# Side-chain swaps in a minibinder against an abasic site processing protein

An arginine on one strand of the target, an abasic site processing protein from Cytophagales, presents its positive charge to a cluster of acidic side chains on an 84-residue minibinder. The structures and binding effects described here are all model predictions, and experiments might show something different.

Target sequence: MCGRYTLVKSAKEVSERFGVEVGKAYQPRYNAAPTQLMPVITADAPQGLSWFHWGLVPAWSKDKAVSHKLINARAETLEEKASFRNALQRRRCLIPADGFYEWKPLGKKSKVPYRITLLNEELFAFAGLWEEYEDDEGQMVHTFTIITTEANKSLESLHSRMPVILRRDSEREWLKPDASAEELRKLLQPYPASKTRFYTVSSQVNSPATDAPSLIQPAPAADQFGNYTLFG

Starting binder sequence: QQQQQQIQQLLRELQQQLRELQREFGINFEFEQQGNQLTLEIFDEDEMLIFFISIGDPDEFEEKMRAAVRIIREYFEDERRQQQ

Predicted structure:
């Protein structure tokens, strides 16, 4: 799915982890979903957080308001896709996060939500691309997409794909203006399986309107109908 | 009343085109209409969410639906060419 994530650490923790100024608009987000405004870090404004909508709209699109919002981009095809090729060269970003959600199918109708984190639930960054366009009112709109890769051995039991989590020493390289496509491609590897963990969470996360601290707490494995599983 | 009937016919045509794309490229979609708001989510063969599309203006419904189908097709045609 790669369609929900968390950024729940304090403003101070984000500021210290990424070396950025974090303004008063920052609030923890327990259920970040497509279209929402979320913080990113770009080379254009490296001293702080920029606020972009999740769902990349290509600059050449004639219908920015309705046509298509690209939520994820496959690392394997970024250079070939018209939607991503230019952004890969010129408009990369870090997307701060501390976890993401995946829904594991259980039979034909049931799905169980999991939260995936690094060890100690520490902050990390997804690899992202961004775009900008001018809306009908003359305002610049900024959007981003999250890059995905094949799942590591730990996460493949949940889903075949995972977001690219950059290694900490790759974050600066991902933002370098003059990086070649080959250099960038080497950064888009699956995060090591031994350094990722997951646990079941409440099905309340299924509603994107819910944004509460309880969403990141471990909960017995239950599907969207409230039926518990044997492996709680 | 007459506008609702036109919208329903356009929705049937959209769903038919999406089913053709599903057969051709192995994609899946989730479609929801609430009043004049249309929401469409497109998933690739790995069940990864690729497109989120929202149309809220019924006067633009037909044009934007056709544009969405064209853009989705172009996206997945590029993916097929890479695999060859």
């Amino acid at each position: 799915m790669c369609g929900r994530y968390t950024l729940v650490k304090s403003a101070k923790e984000v500021s210290e982890r990424f070396g950025v100024e974090v303004g008063k608009a920052y609030q923890p987000r327990y259920n970040a979903a497509p279209t929402q405004l979320m913080p990113v870090i770009t080379a254009d404004a490296p001293q702080g957080l920029s606020w972009f909508h999740w769902g990349l709209v290509p600059a050449w699109s004639k219908d920015k308001a309705v046509s298509h919002k690209l939520i994820n981009a496959r690392a394997e095809t970024l250079e070939e896709k018209a939607s991503f090729r230019n952004a890969l060269q010129r408009r990369r970003c870090l997307i701060p996060a501390d976890g993401f959600y995946e829904w594991k199918p259980l039979g034909k109708k049931s799905k169980v939500p999991y939260r995936i984190t690094l060890l100690n639930e520490e902050l990390f960054a997804f690899a992202g691309l961004w775009e900008e366009y001018e809306d009908d009112e003359g305002q610049m709109v900024h959007t981003f997409t999250i890059i995905t890769t094949e799942a590591n051995k730990s996460l493949e039991s949940l889903h075949s794909r995972m977001p690219v989590i950059l290694r900490r020493d790759s974050e600066r390289e991902w933002l370098k203006p003059d990086a070649s496509a080959e250099e960038l491609r080497k950064l888009l590897q699956p995060y090591p399986a031994s350094k990722t963990r997951f646990y079941t969470v409440s099905s309340q996360v299924n509603s994107p309107a819910t944004d509460a601290p309880s969403l990141i707490q471990p909960a017995p494995a239950a599907d969207q109908f409230g039926n518990y599983t044997l492996f709680g | 009343q007459q506008q609702q009937q036109q919208i329903q016919q356009l929705l049937r045509e959209l769903q038919q085109q999406l089913r053709e794309l599903q057969r051709e490229f192995g994609i899946n979609f989730e479609f929801e209409q609430q009043g004049n708001q249309l929401t469409l989510e497109i998933f690739d063969e790995d069940e990864m969410l690729i497109f989120f599309i929202s149309i809220g203006d019924p006067d633009e419904f037909e044009e934007k639906m056709r544009a969405a189908v064209r853009i989705i097709r172009e996206y997945f045609e590029d993916e097929r060419r890479q695999q060859q």

That arginine is target Arg74, which forms salt bridges with binder Asp44, Asp46 and Glu79. The binder's third strand pairs with the target backbone at Lys69 and Ile71, while its second helix runs past target His68, Leu70 and Lys81. Each mutant is made from the working design, the best sequence so far, and its swaps are carried forward only if it is predicted to improve on that design.

## Ile50Thr

Following the swap of isoleucine 50 to threonine, the complex is predicted to be far less stable. Binder Ile50, on the third strand, makes a backbone hydrogen bond with target Ile71, whereas the mutant has no reliable pose. Threonine could make the same bond, so the loss of nonpolar bulk may instead unsettle the strand.

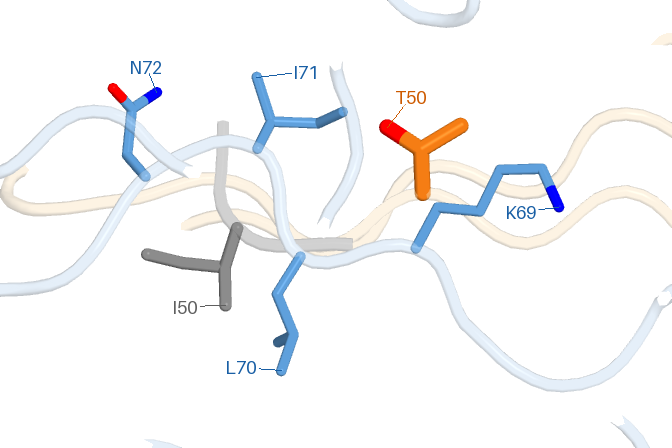
Isoleucine 50 (old, gray) to threonine (new, orange), overlaid on the earlier pose beside target Lys69, Leu70, Ile71 and Asn72 (blue). Dashes in these pictures mark polar contacts in a single prediction; some don't hold up in repeat predictions, and the text doesn't count them.

## Asp44Val and Phe51Tyr

The mutant with aspartate 44 to valine and phenylalanine 51 to tyrosine shows much poorer predicted binding, and its placement is uncertain. Valine cannot reproduce the binder loop's salt bridge to target Arg74. Tyrosine adds a hydroxyl to a ring that lay against target His68 and Leu70. Either change could be responsible.

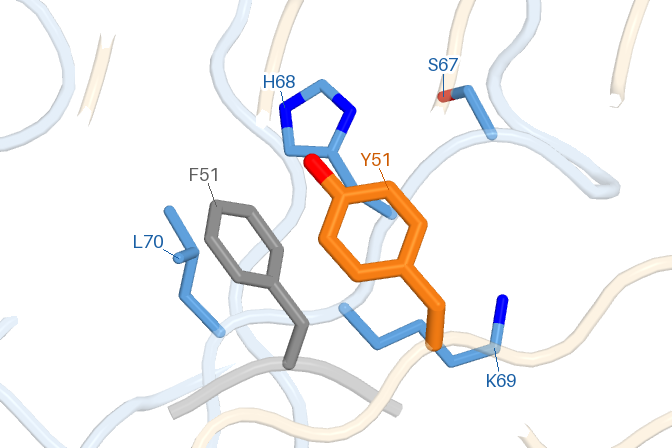
Phenylalanine 51 to tyrosine, overlaid on the earlier pose near target His68 and Leu70.

## Ile71Thr, Phe76Val and Glu79Tyr

Given isoleucine 71 to threonine, phenylalanine 76 to valine and glutamate 79 to tyrosine, the mutant is expected to fall far short of the working design. No dependable pose emerges. These helix swaps make the side chain against target His68 more polar and remove a charge paired with target Arg74. Binder Phe76 has no consistent target contact but may support the fold.

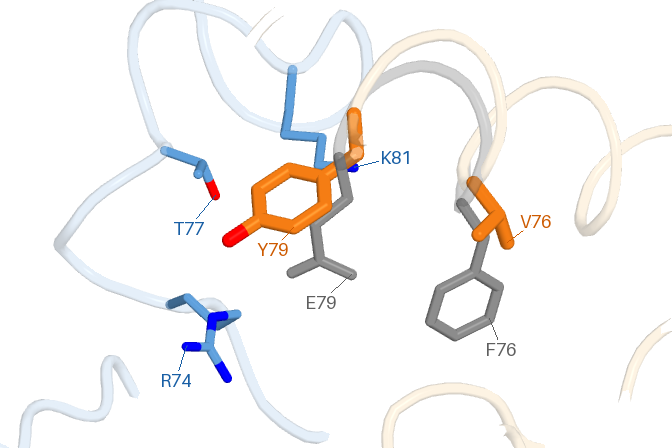
Glutamate 79 to tyrosine and phenylalanine 76 to valine, overlaid on the earlier pose with target Arg74, Thr77 and Lys81.

## Phe43Pro and Ser54Arg

After phenylalanine 43 to proline and serine 54 to arginine, the modelled complex is much less stable, with no settled arrangement. Binder Phe43 rests on target Met1, and Ser54 only grazes target Ala65 and Val66. Proline may disrupt the second strand, or arginine may crowd the end of the third.

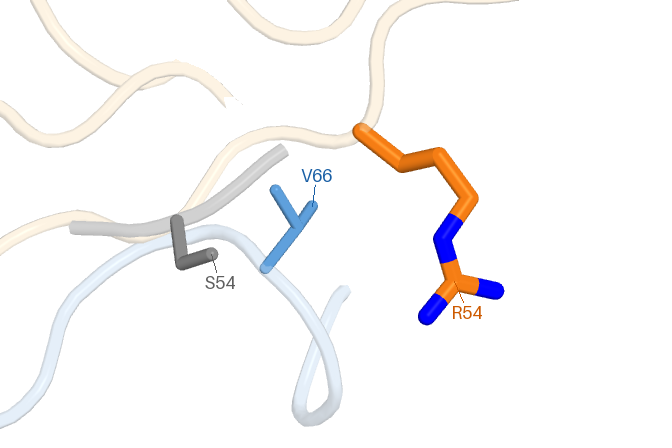
Serine 54 to arginine, overlaid on the earlier pose beside target Val66.

## Ser54Thr

The serine 54 to threonine mutant shows essentially unchanged predicted binding. Where serine scarcely reached the target, threonine makes a backbone hydrogen bond with target Ser67. Its branched side chain suits a strand, but the added bond brings no evident benefit, and serine stays.

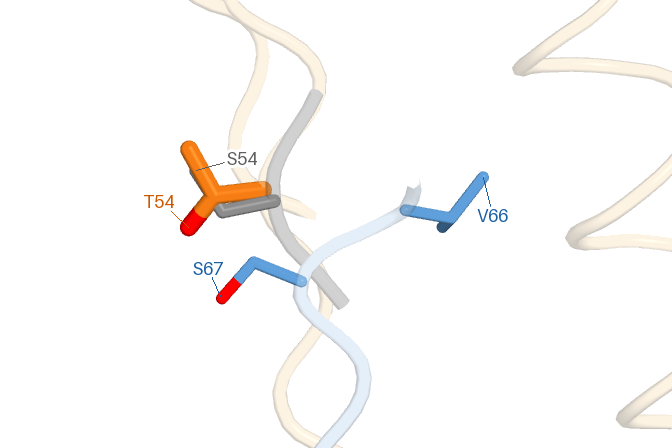
Serine 54 to threonine, with target Val66 and Ser67.

## Ala68Asp, Phe76Gln and Gln82Lys

With alanine 68 to aspartate, phenylalanine 76 to glutamine and glutamine 82 to lysine, the mutant is expected to fall short of the working design. On the binder helix, Asp68 gains hydrogen bonds to target Ser67 and His68, Lys82 adds target Glu80 to the existing Thr77 contact, and position 76 stays out of steady contact. Binder Glu79, however, loses its salt bridge to target Arg74. That loss, or a weaker fold without Phe76, may outweigh the gains.

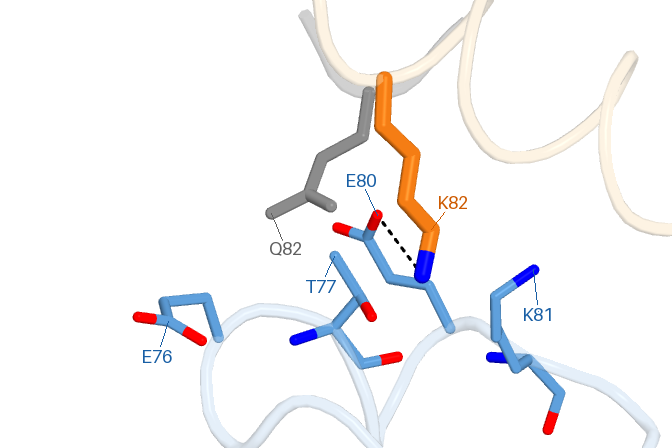
Glutamine 82 to lysine, with target Thr77, Glu80 and Lys81.

## Phe52Ser

Following phenylalanine 52 to serine, the computed complex is less stable. From the third strand, the ring covers target Pro34, Thr35, Lys69 and Ile71. Serine keeps the backbone bond to Lys69 but packs only against Ile71. A small polar group is probably a poor partner for this largely nonpolar patch.

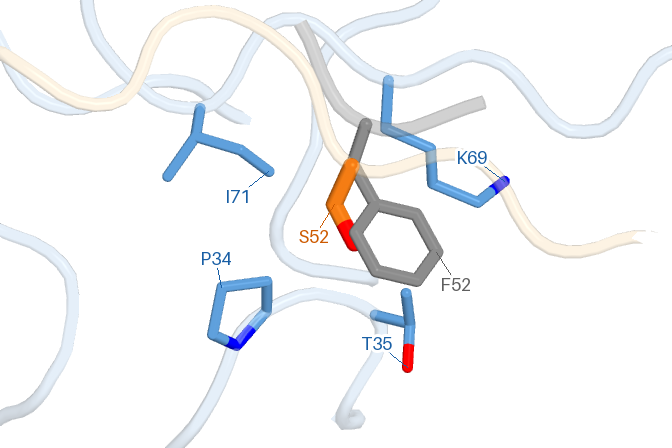
Phenylalanine 52 to serine, with target Pro34, Thr35, Lys69 and Ile71.

## Tyr75Trp, Asp78Glu and Gln82Ile

The mutant combining tyrosine 75 to tryptophan, aspartate 78 to glutamate and glutamine 82 to isoleucine shows better predicted binding. Binder Trp75 preserves the tyrosine's contacts with target Leu70 and Lys81, and its larger ring also reaches Phe84. Binder Asp78 hardly met target Lys81, but the longer glutamate forms a salt bridge with it and a hydrogen bond to the Ala82 backbone. Binder Ile82 trades target Thr77 for Glu80 and Lys81. The helix appears to fit this loop more closely, although no single swap can be credited. All three enter the working design.

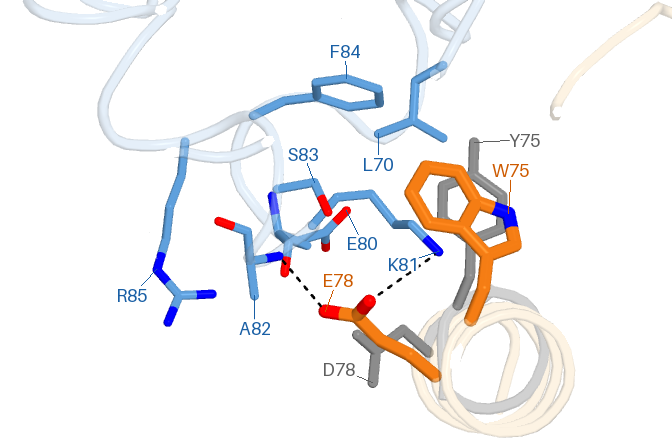
Tyrosine 75 to tryptophan and aspartate 78 to glutamate, with target Leu70, Lys81, Ala82 and Phe84.

## Glu47Gln and Ile53Ala

Given glutamate 47 to glutamine and isoleucine 53 to alanine, the mutant is expected to bind less well than the working design. Binder Gln47 keeps the loop's backbone hydrogen bond to target His159. Ala53 only brushes target Ser67 and His68, where isoleucine packed, and binder Phe51 also loses His68. Thinner packing along the strand is a plausible cause, though the lost charge may contribute.

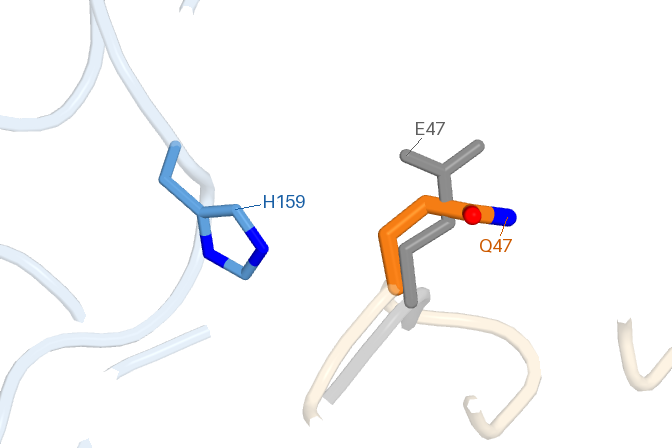
Glutamate 47 to glutamine, beside target His159.

## Asp44Tyr and Ile55Gln

After aspartate 44 to tyrosine and isoleucine 55 to glutamine, the predicted complex is far less stable. Binder position 44 loses its salt bridge to target Arg74, the pose shifts, and binder residues 46 and 47 release target His159. Position 55 has no lasting target contact before or after. Both mutants lacking Asp44 fare badly, suggesting that it anchors the loop, although neither isolates it.

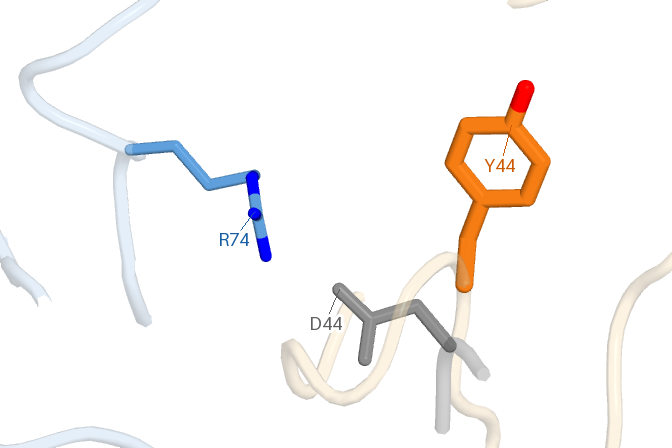
Aspartate 44 to tyrosine, with target Arg74.

## Glu78Arg

The glutamate 78 to arginine mutant shows much poorer predicted binding. The binder helix loses this position's bonds to target Lys81 and Ala82, and the arginine lies against target Trp60 instead. Binder Trp75 also leaves target Lys81 and Phe84. Placing a positive charge opposite the lysine probably displaces this part of the helix.

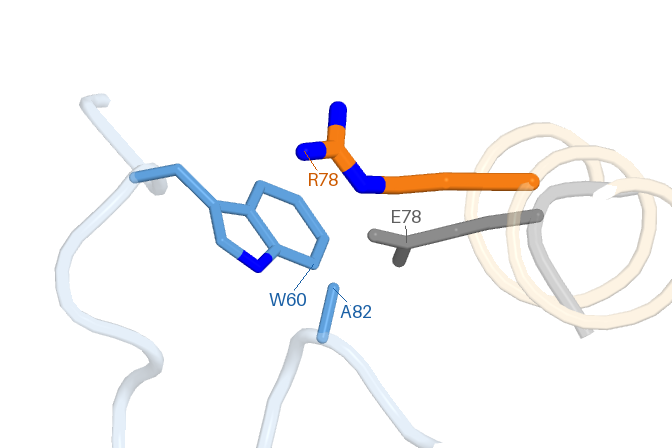
Glutamate 78 to arginine, with the earlier binder overlaid on the new pose near target Trp60 and Ala82.

## Ile71Val

Given isoleucine 71 to valine, the mutant is expected to roughly equal the working design. Both side chains reach from the binder helix to target His68, so the missing methyl group seems dispensable. Isoleucine is retained.

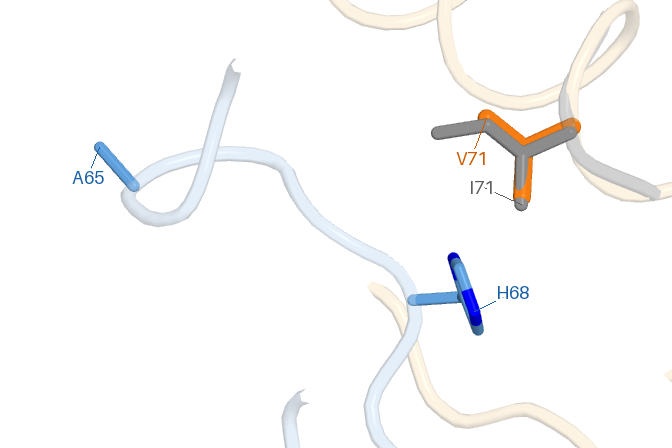
Isoleucine 71 to valine, with target Ala65 and His68.

## Phe43Tyr, Leu49Trp and Phe52Gln

Following phenylalanine 43 to tyrosine, leucine 49 to tryptophan and phenylalanine 52 to glutamine, the modelled complex is less stable. The pose shifts, and binder Tyr43 nearly loses target Met1. Binder Leu49 met target Met1, Ile71 and Asn72, but tryptophan sits on His68 and Leu70. Binder Gln52 hydrogen-bonds to target Lys69 while giving up the ring's packing, and the salt bridge from binder Asp44 breaks. The bulkier loop residue and the more polar strand residue could both favor this slippage.

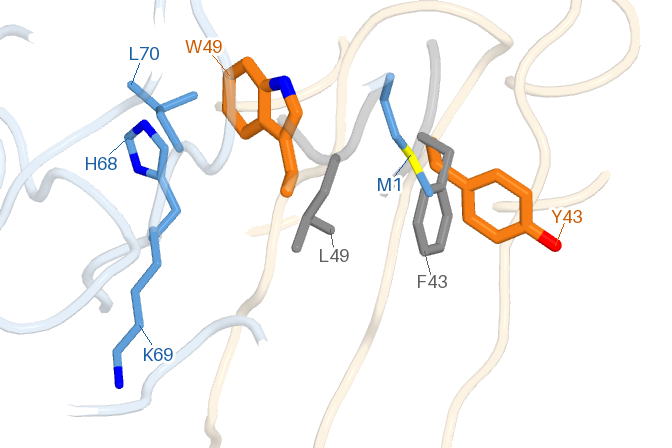
Leucine 49 to tryptophan and phenylalanine 43 to tyrosine, with the earlier binder overlaid on the new pose near target Met1, His68 and Leu70.

## Phe52Leu

The phenylalanine 52 to leucine mutant shows better predicted binding and becomes the working design. Leucine keeps the backbone bond to target Lys69 and the packing against Ile71, but gives up Pro34 and Thr35. Serine made the same contacts, so these alone do not explain the gain. A medium-sized nonpolar side chain may simply fit best.

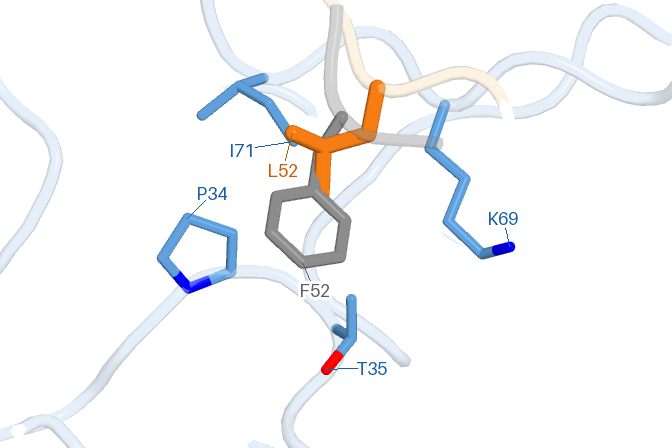
Phenylalanine 52 to leucine, with target Pro34, Thr35, Lys69 and Ile71.

## Ile53Pro and Glu63Leu

With isoleucine 53 to proline and glutamate 63 to leucine, the mutant is expected to fall far below the working design, and it cannot be placed reliably. Binder Ile53 lies against target His68, and Glu63, on the helix, against target Ala65. Proline lacks a backbone amide hydrogen and may break the strand pairing, though leucine's effect cannot be separated.

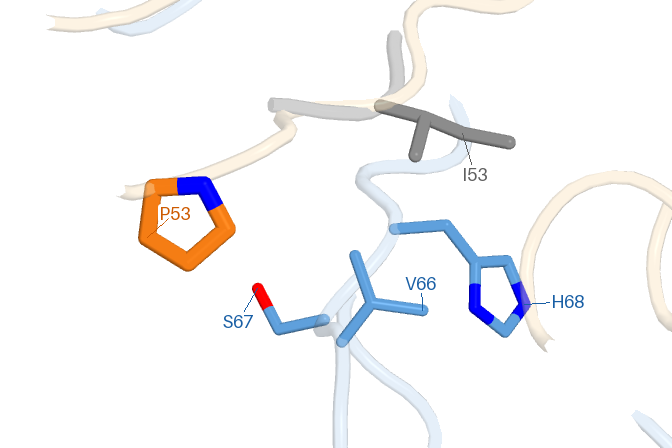
Isoleucine 53 to proline, overlaid on the earlier pose near target Val66, Ser67 and His68.

## Asp46Tyr, Met48Asn and Lys64Arg

After aspartate 46 to tyrosine, methionine 48 to asparagine and lysine 64 to arginine, the computed complex is much less stable, with no trustworthy pose. In the binder loop, Asp46 pairs with target Arg74, and Met48 nestles among target Asn72, Arg74, Thr148 and Arg161. Losing that charge and flexible nonpolar filling seems more disruptive than the conservative helix swap beside target Val66.

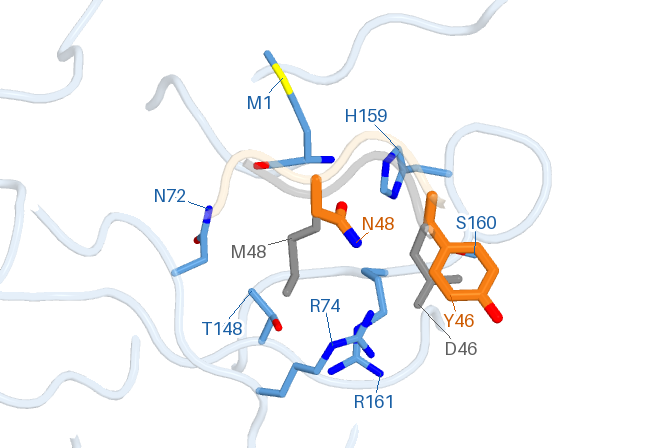
Methionine 48 to asparagine and aspartate 46 to tyrosine, overlaid on the earlier pose with target Asn72, Arg74, His159 and Arg161.

## Leu49Tyr and Glu60Arg

The mutant with leucine 49 to tyrosine and glutamate 60 to arginine shows better predicted binding, and both swaps are kept. Binder Tyr49 retains the contacts with target Ile71 and Asn72 and extends to Pro34, perhaps covering surface vacated by binder Phe52. Loop position 60, previously out of steady contact, now skims target Asp63 and Ala65. Its reversed charge may suit the aspartate, so either swap could contribute.

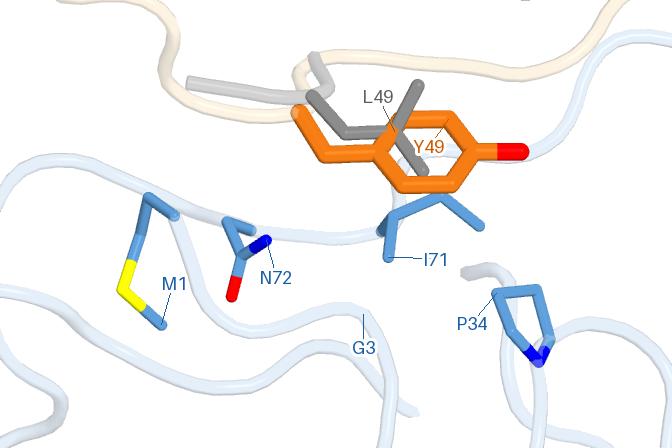
Leucine 49 to tyrosine, with target Met1, Pro34, Ile71 and Asn72.

## Glu41Asp, Ile50Val and Phe51Ser

Given glutamate 41 to aspartate, isoleucine 50 to valine and phenylalanine 51 to serine, the mutant is expected to fall far short of the working design. Binder position 41 remains without steady contact, and Val50 keeps the backbone bond to target Ile71. Binder Ser51 still touches target Leu70 and gains a hydrogen bond to His68, but binder Glu78 loses target Lys81 and Ala82. Smaller strand side chains may leave the helix poorly supported.

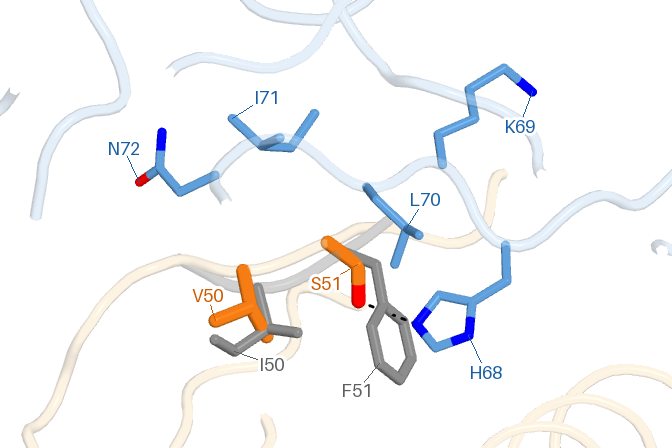
Phenylalanine 51 to serine and isoleucine 50 to valine, with target His68, Leu70 and Ile71.

## The resulting design and its interface

The best design overall carries Tyr49, Leu52, Arg60, Trp75, Glu78 and Ile82. It is predicted to bind far better than the starting sequence, and its interface is modelled with confidence.

Final binder sequence: QQQQQQIQQLLRELQQQLRELQREFGINFEFEQQGNQLTLEIFDEDEMYIFLISIGDPDRFEEKMRAAVRIIREWFEEERRIQQ

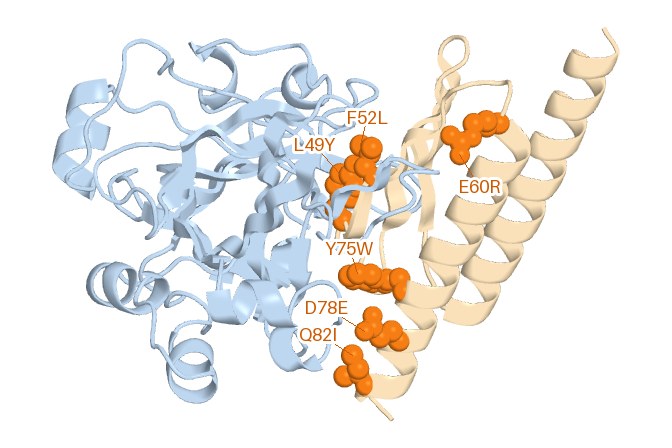
The final complex, with the target pale blue, the binder pale orange and the side chains that differ from the start as orange spheres.

The predictions favor a binder that engages three parts of this target. Around target Arg74, they favor acidic binder residues at 44 and 46, methionine at 48, and a loop backbone bonded to target His159. Along target Lys69 to Ile71, they favor an unbroken strand with nonpolar side chains at 50 to 53, particularly isoleucine at 50 and leucine at 52, preceded by tyrosine at 49. Around target Lys81, they favor a helix offering tryptophan at 75, glutamates at 78 and 79, and isoleucine at 82. Only the preferences at 50, 52 and 78 rest on single swaps; the others are inferred from contacts and combined changes.

Binder position 54 tolerates threonine and position 71 valine. The predictions disfavor a positive charge facing target Lys81, the removal of acids near target Arg74, prolines in the binder strands, and small polar residues in place of the strand's nonpolar packing, even when they add a hydrogen bond.